# A nanobody on the surface of a ribonuclease P protein

The surface this nanobody covers on its target, the ribonuclease P protein component from the Patescibacteria group, has two characters. One part is a hydrophobic patch formed by a short helix and neighbouring loops. Beside it runs a polar stretch bearing asparagine, serine and lysines.

Target sequence: MLAKNNRLRLKKEYDQVFKKGQRYSSPFFNLVIHHLVDSKNRFGIIISTNISKKATVRNLLKRRIRAIIKKHLSEFKDGFDIVIIAKISSVLLSYSELEQELVSLFYKSHILKNKE

Starting nanobody: QVKLEESGGGLVQAGRSLRLSCAASEHEVILAYMGWFRQAPGKERESVAVIADDEGDTSYADSVKGRFTISRDNAKKTLYLQMNSLKPEDTAVYYCAARETGGRAIQSWGQGTQVTVSS

Backbone model:
């Protein structure tokens, strides 16, 4: 599970990301990224009822996204607040495709370390 | 292996309607989700609508809410998109996608079906 100090928790933290952050998108997710100085990465995950009326569906998707973030945590640059917003099509992804789509979006947004 | 085939596109005037269909080739597989995507020239592919196998769980992109209706006929393994009050902004190639129960996705971004809305 993703550690608590790597999670966005407060409304004001989310509001700062939405106000100041850069936006990236794919057919399955929107990503909003706000660069902070000298902080650990913090992740927020938004899965609205528009994605599914079933809480079990939304909770499973959220749990899978957190697992993917945890798996790749050492690959991120430091100092970002990151909000991941599911689009309606995200339920069409298997776990491996979800991972591929999220990692591709993280790469596109320049928050992954360069490999050297 | 399940294959998806889109049809029903065409050239229509703004304000008119069009109905798209997507037929699934493999009928013994239960498709937990089906959905429509579209891609306009020079733009990224975007999601349009998604429907679960219990037809009552539907989701729409904000840009199409109230104008488009997704439906499916589970007996015929066919997905539909009723597009009313069409706008020039709806001009795109439309693609369908599906996900099997048990997690295997069917995301053949095949030929699609072209919808062109003239003003």
């Amino acid at each position: 599970m993703l550690a608590k100090n790597n999670r966005l928790r407060l409304k004001k933290e989310y509001d700062q990301v939405f106000k100041k952050g850069q936006r990236y998108s794919s057919p399955f997710f929107n990503l909003v990224i706000h660069h902070l100085v000298d902080s650990k990465n913090r992740f927020g995950i938004i899965i609205s009822t528009n994605i599914s009326k079933k809480a079990t569906v939304r909770n499973l998707l959220k749990r899978r996204i957190r697992a993917i973030i945890k798996k790749h945590l050492s690959e991120f640059k430091d100092g970002f607040d990151i909000v991941i917003i599911a689009k309606i099509s995200s339920v069409l992804l298997s776990y491996s495709e979800l991972e591929q789509e999220l990692v591709s979006l993280f790469y596109k947004s320049h928050i992954l370390k360069n490999k050297e | 292996q399940v294959k998806l085939e889109e049809s029903g596109g065409g050239l229509v005037q703004a304000g008119r309607s069009l109905r798209l269909s997507c037929a699934a080739s493999e009928h013994e597989v239960i498709l937990a989700y089906m959905g429509w995507f579209r891609q306009a020239p020079g733009k990224e592919r975007e999601s349009v609508a998604v429907i679960a196998d219990d037809e009552g769980d539907t989701s729409y992109a904000d840009s199409v809410k109230g104008r488009f209706t997704i439906s499916r006929d589970n007996a015929k393994k066919t997905l539909y998109l009723q597009m009313n009050s069409l706008k020039p902004e709806d001009t795109a190639v439309y693609y369908c996608a599906a996900r099997e129960t048990g997690g295997r996705a069917i995301q053949s971004w095949g030929q699609g079906t072209q919808v062109t809305v003239s003003s």

Residues are numbered sequentially along each chain, without an antibody numbering scheme. The structures, and every verdict on whether a change strengthens or weakens binding, are computed rather than measured.

The target's hydrophobic patch comprises Pro27, Phe28, Ile88, Val91, Leu92 and Leu93, and is covered by the nanobody's Tyr33, Phe37, Ser47, Val50 and Arg99. The nanobody's CDR2 loop lies along the polar stretch, Asn50 to Lys54. All mutations are in the nanobody, and each trial is made on, and compared with, the working design, meaning the best so far.

## CDR2 and the rim of the hydrophobic patch

Trial 1 changes Asp54 to Glu and Ala97 to Asp, following which the target is predicted to be bound far less well. Asp54 forms a salt bridge with the target's Lys54, while Ala97 grazes its Leu92. The variant has no reliable pose, so its contacts are unknown. Glutamate keeps the charge, which makes a new carboxylate beside leucine the more suspect change.

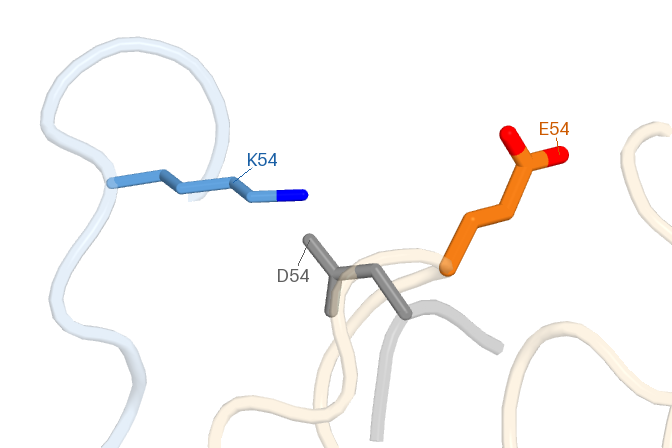
Asp54 to Glu near the target's Lys54, overlaid on the earlier pose, with the old side chain gray, the new one orange and target residues blue. Throughout, dashed lines are the polar contacts of just the one model drawn; a bond that most other predictions lack is treated as absent in the text.

In trial 2, the predicted effect of Ser59 to Tyr and Ala105 to Thr is a large reduction in binding. Ser59 hydrogen-bonds to the target backbone at Asn50 and Ile51 and rests against Ile88, whereas Ala105 is peripheral. No dependable complex emerges. A tyrosine ring probably cannot fit where a small hydroxyl reaches the backbone.

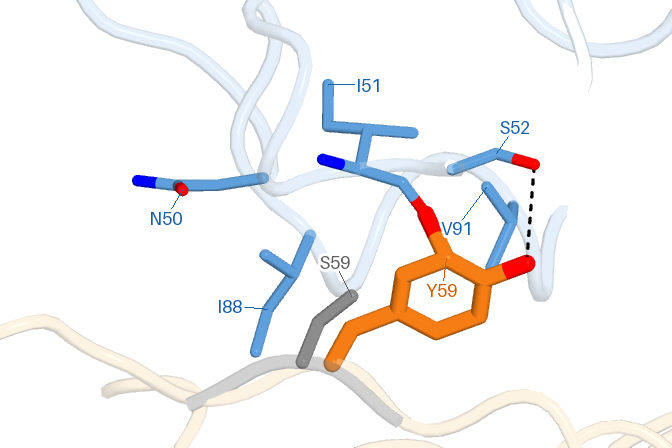
Ser59 to Tyr among the target's Asn50, Ile51 and Ile88.

With Asp57 to Gln and Arg99 to Gln, in trial 3, modelled binding appears greatly diminished. Asp57 hydrogen-bonds to the target's Ser52 and the backbone of Lys53. Arg99 lies against the target's Leu92 and Leu93, close to the like charge of Arg64. The variant cannot be placed confidently, so any relief of that repulsion may be outweighed by losing the aspartate.

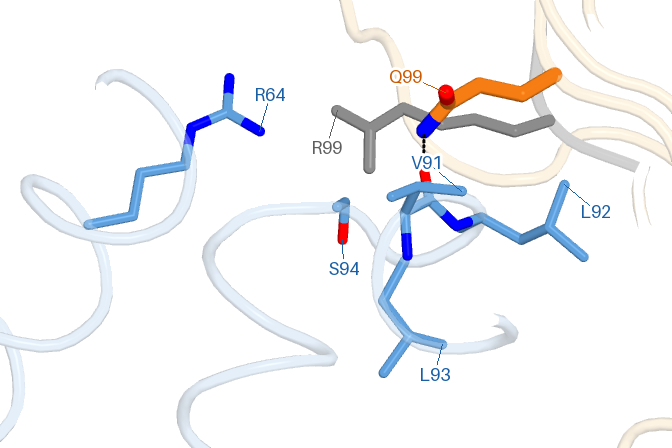
Arg99 to Gln near the target's Arg64, Leu92 and Leu93.

For Tyr33 to Glu and Asp57 to His, trial 4, the computed outcome is a heavy loss. The ring of Tyr33 covers the target's Val91, and glutamate would offer that nonpolar side chain a charge instead. Histidine, meanwhile, lacks the compact carboxylate that meets the target's Ser52. Either could account for the absence of a credible pose.

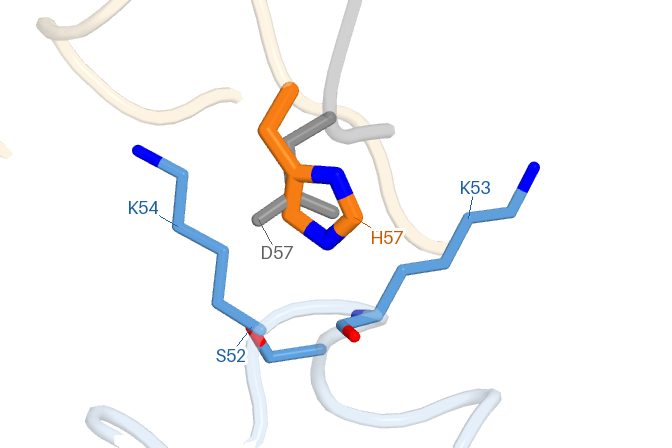
Asp57 to His beside the target's Ser52, Lys53 and Lys54.

Following Ser59 to His and Ala97 to Phe in trial 5, the target is expected to be bound much more weakly. Both put rings in place of small side chains, one at the target's Asn50 and Ile51 backbone, the other near its Leu92. The pose is unresolved, and crowding is a plausible cause.

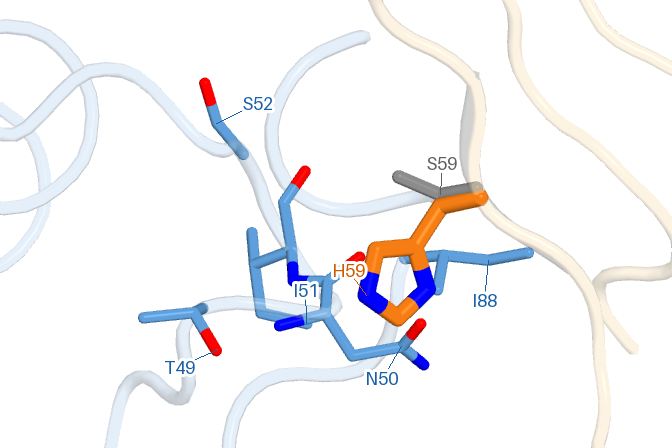
Ser59 to His, overlaid on the earlier pose, near the target's Asn50, Ile51 and Ile88.

Trial 6 combines Gly35 to Asn, Ser59 to Asp and Ala98 to Leu, and the predicted effect is a steep reduction. Gly35 and Ala98 only brush the target's Leu92, and both grow larger. Aspartate, unlike serine, cannot ordinarily donate a hydrogen bond to a backbone carbonyl, and would bring charge next to the target's Ile88. With no trustworthy pose, these remain conjectures.

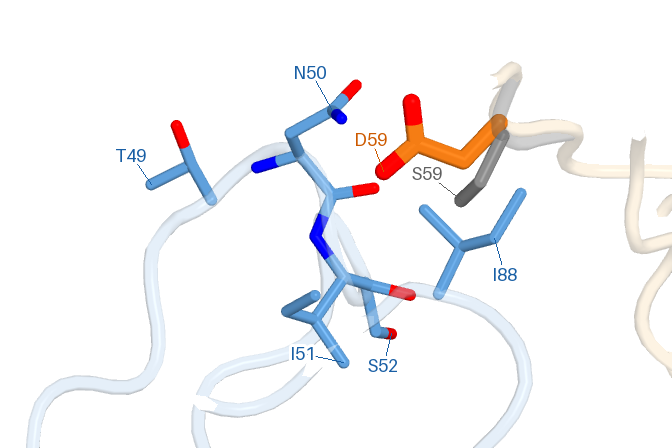
Ser59 to Asp, overlaid on the earlier pose, with the target's Asn50, Ile51 and Ile88.

## CDR3 and the surroundings of the target's Leu92

In the presence of Arg99 to Ala, Gly103 to Pro and Gln107 to Ser, trial 7, computed binding appears sharply diminished. Alanine removes the charge near the target's Arg64. Gly103 skims the target's Ser94, and Gln107 its Phe28 and Leu93. No secure placement is found, perhaps because proline restricts the shapes CDR3 can adopt.

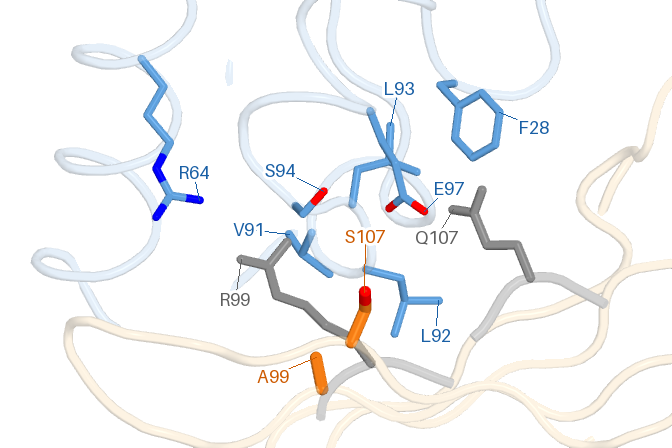
Arg99 to Ala and Gln107 to Ser around the target's Phe28, Arg64, Leu92 and Leu93.

The predicted outcome for Gly56 to Leu and Gly103 to Pro, in trial 8, is a loss. Like the glycine before it, Leu56 scarcely reaches the target's Lys53, while Pro103 brushes Tyr95 as well as Ser94. Elsewhere, Tyr33 gains contact with the target's Leu92, Ser47 with Ser89, and the Gln107 backbone with Glu97. These additions do not explain the decline, which may reflect strain from replacing two loop glycines.

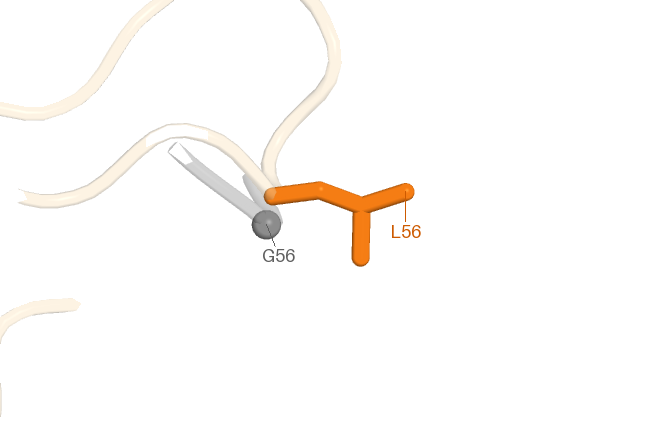
Gly56 to Leu, with no target residue close enough to be drawn.

Following Gly35 to Ala, Arg99 to Ala and Gly103 to Ser in trial 9, the target is predicted to be bound better. The new methyl group of Ala35 presses on the target's Leu92. Ala99 keeps contact with that leucine, giving up Leu93 but shedding the charge near Arg64, and Ser103 still only skims Ser94. The nanobody's Tyr33 and Val50 also close on Leu92 as Phe37 leaves it.

Snugger packing and less repulsion are likely reasons, although no single mutation can take the credit, and Ala99 was also present in trial 7. All three are carried into the working design.

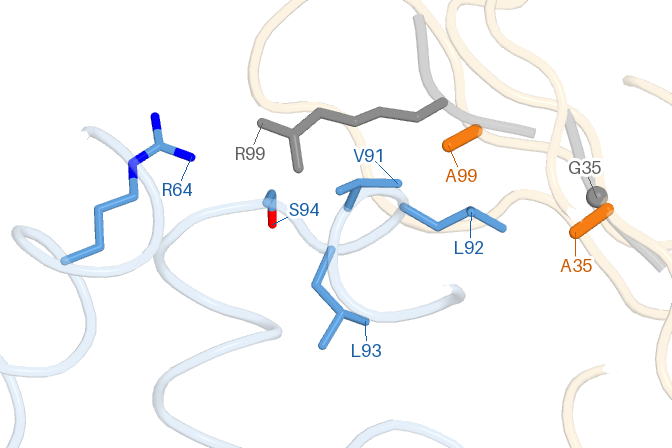
Arg99 to Ala and Gly35 to Ala near the target's Arg64, Leu92 and Leu93.

Trial 10 makes Asp57 to Ser, Arg104 to Glu and Ala105 to Gly, whose computed effect is a large reduction. Ser57 holds neither of the aspartate's hydrogen bonds, and the Gly56 backbone loses its own bond to the target's Lys53. Glu104 no longer grazes the target's Glu97, which it might repel, while Gly105 lightly meets Leu92, Leu93 and Ser94 in addition to Glu97. The loosening of CDR2 is the clearest structural cost.

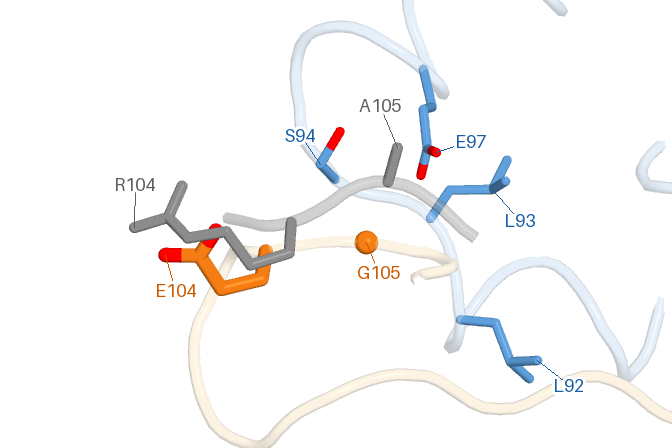
Ala105 to Gly and Arg104 to Glu beside the target's Leu92, Ser94 and Glu97.

## The CDR loops across the polar and nonpolar surfaces

With Asp57 to Arg, Ser59 to Pro and Ile106 to Pro, trial 11, predicted binding appears severely diminished, and no reliable pose remains. Arginine brings positive charge toward the target's Lys53 and Lys54, and proline removes the hydroxyl of Ser59. Ile106 lies against the target's Phe28 and Leu92 and makes a backbone hydrogen bond to Glu97, which proline, lacking an amide hydrogen, may be unable to keep.

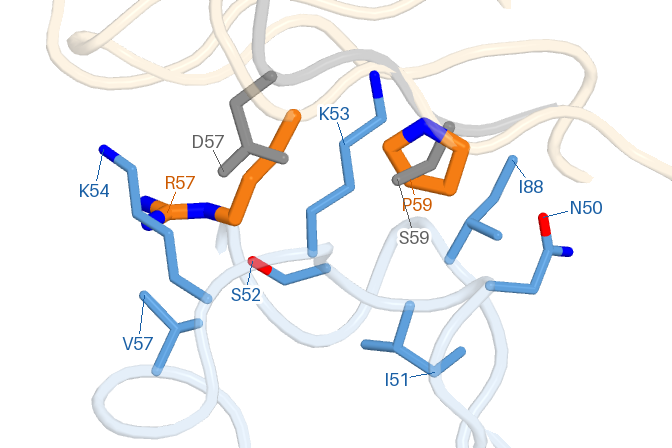
Ser59 to Pro and Asp57 to Arg, overlaid on the earlier pose, along the target's Asn50 to Lys54.

For Ala35 to Ile and Asp54 to Trp, in trial 12, the expected outcome is a large loss. The variant has no convincing placement. Isoleucine may overfill the space against the target's Leu92 that a methyl group already occupies, and tryptophan cannot form the salt bridge with its Lys54.

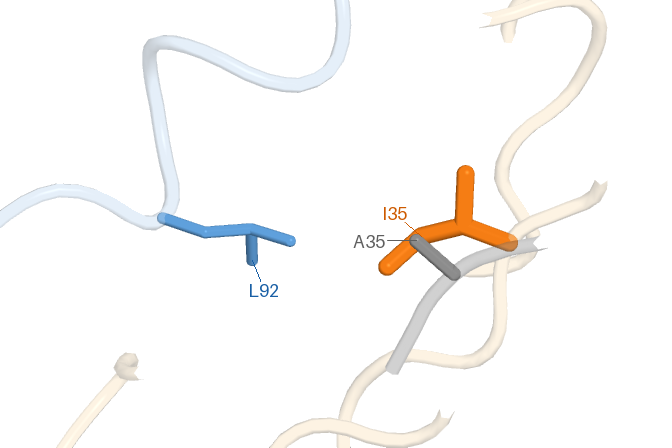
Ala35 to Ile next to the target's Leu92.

Following Glu28 to Thr and Ala105 to Gly in trial 13, the target is predicted to be bound better. Position 28, in CDR1, makes no lasting contact before or after. Where Ala105 grazed only the target's Glu97, Gly105 also skims Leu92, Leu93 and Ser94. Removing the methyl may let CDR3 settle closer, but such faint contacts explain little, and they also occurred in trial 10. Both mutations join the working design.

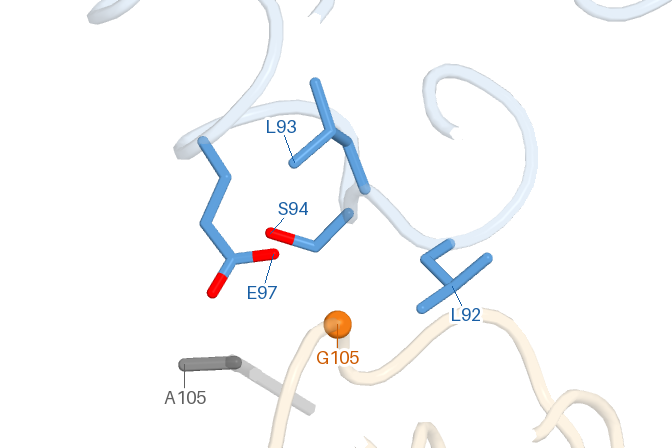
Ala105 to Gly alongside the target's Leu92, Leu93, Ser94 and Glu97.

In trial 14, the modelled effect of Asp57 to Ser and Ile106 to Phe is a large reduction. Ser57 gives up the hydrogen bond to the target's Ser52. Phe106 retains the isoleucine's contacts with the target's Phe28, Leu92 and Glu97, but the nanobody sits in a different pose, possibly to accommodate the larger ring.

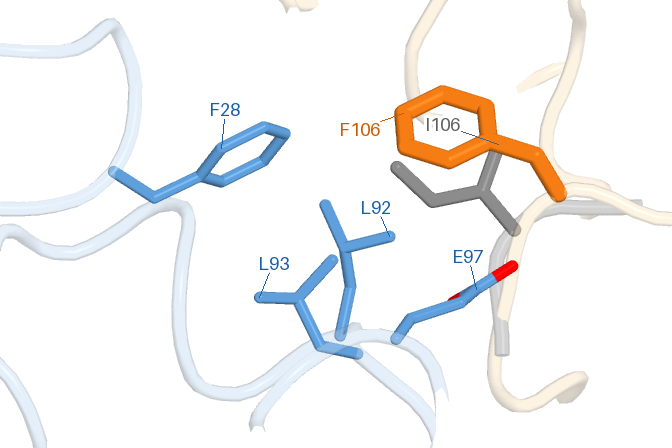
Ile106 to Phe among the target's Phe28, Leu92, Leu93 and Glu97.

In the presence of Val50 to Pro, Asp57 to Tyr and Ser103 to Arg, trial 15, computed binding appears much diminished, and the pose is uncertain. Val50 spans the target's Ile88 and Leu92, and proline could distort the strand that holds it there. Tyrosine replaces the carboxylate facing the target's Ser52 with a bulky ring, while Ser103 has only a marginal contact to lose.

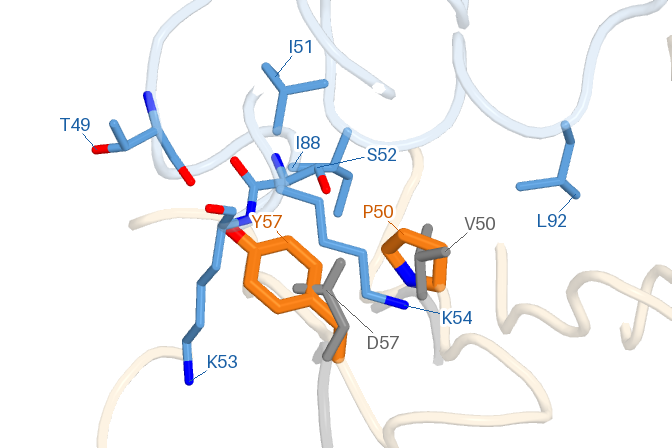
Asp57 to Tyr and Val50 to Pro, overlaid on the earlier pose, near the target's Ser52, Ile88 and Leu92.

The predicted outcome of trial 16, with Asp57 to Ser, Ser103 to Pro and Gln107 to Ser, is a loss. Pro103 skims the target's Ser94 as serine did, and position 107 has no stable contact in either form. The evident change is the missing bond from position 57 to the target's Ser52, though proline may add a cost of its own.

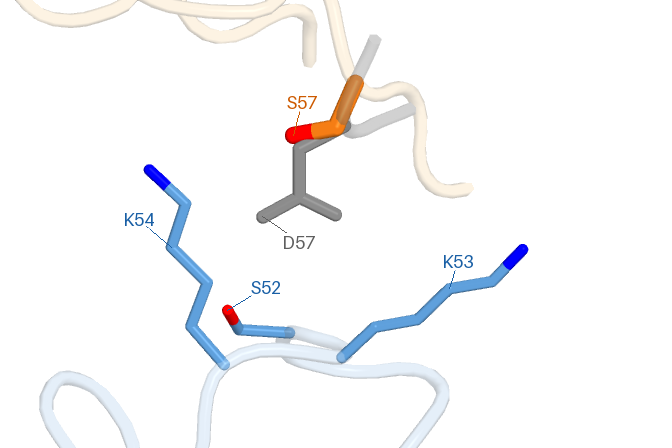
Asp57 to Ser facing the target's Ser52, Lys53 and Lys54.

Following Asp57 to Ser and Arg104 to Gly in trial 17, the target is expected to be bound less well. Position 104 brushes the target's Ser94 with or without its side chain, whereas Ser57 again fails to engage Ser52. Every variant lacking Asp57 fares worse, which suggests that it matters, although it is never mutated alone.

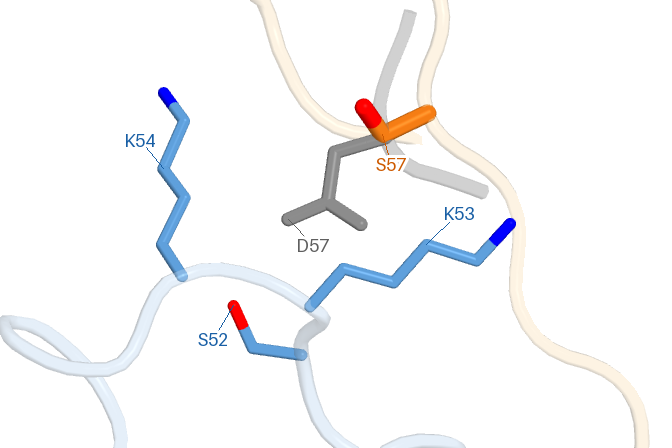
Asp57 to Ser next to the target's Ser52, Lys53 and Lys54.

## The interface as a whole

The best design is that of trial 13, carrying Glu28 to Thr, Gly35 to Ala, Arg99 to Ala, Gly103 to Ser and Ala105 to Gly. It is predicted to bind far better than the starting nanobody, with a confidently modelled interface.

Final nanobody: QVKLEESGGGLVQAGRSLRLSCAASEHTVILAYMAWFRQAPGKERESVAVIADDEGDTSYADSVKGRFTISRDNAKKTLYLQMNSLKPEDTAVYYCAAAETGSRGIQSWGQGTQVTVSS

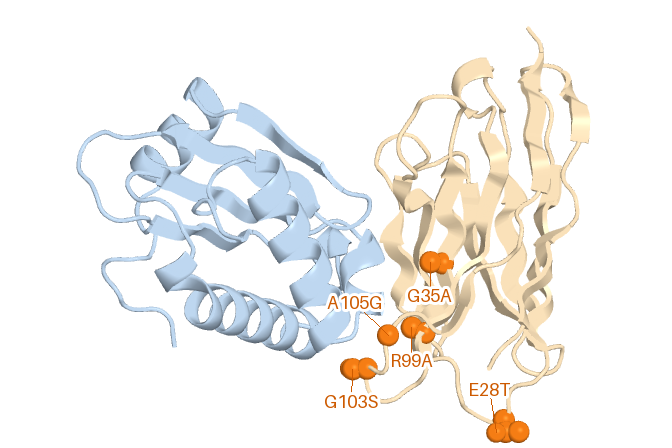
The final complex, with the target pale blue, the nanobody pale orange and the side chains that differ from the start as orange spheres.

The predictions favor a close, nonpolar enclosure of the target's Leu92, made by the nanobody's Tyr33, Val50 and Ile106 together with small alanines at 35 and 99. Tyr33 also covers the target's Val91, Phe37 and Ile106 meet its Phe28, and Ser47 and Val50 meet its Ile88.

Along the polar stretch, they favor short side chains with specific partners: Asp54 for the target's Lys54, Asp57 for its Ser52, and Ser59 for the backbone of its Asn50 and Ile51. The framework's Tyr60 and Lys65 add hydrogen bonds to that asparagine.

Since the mutations come in groups, the cautions are inferences. The predictions weigh against replacing Asp57 or Ser59, exceeding alanine's size at 35, putting charge or bulk against the hydrophobic patch, and introducing proline into CDR2 or CDR3. The better designs also keep positive charge away from the target's Arg64.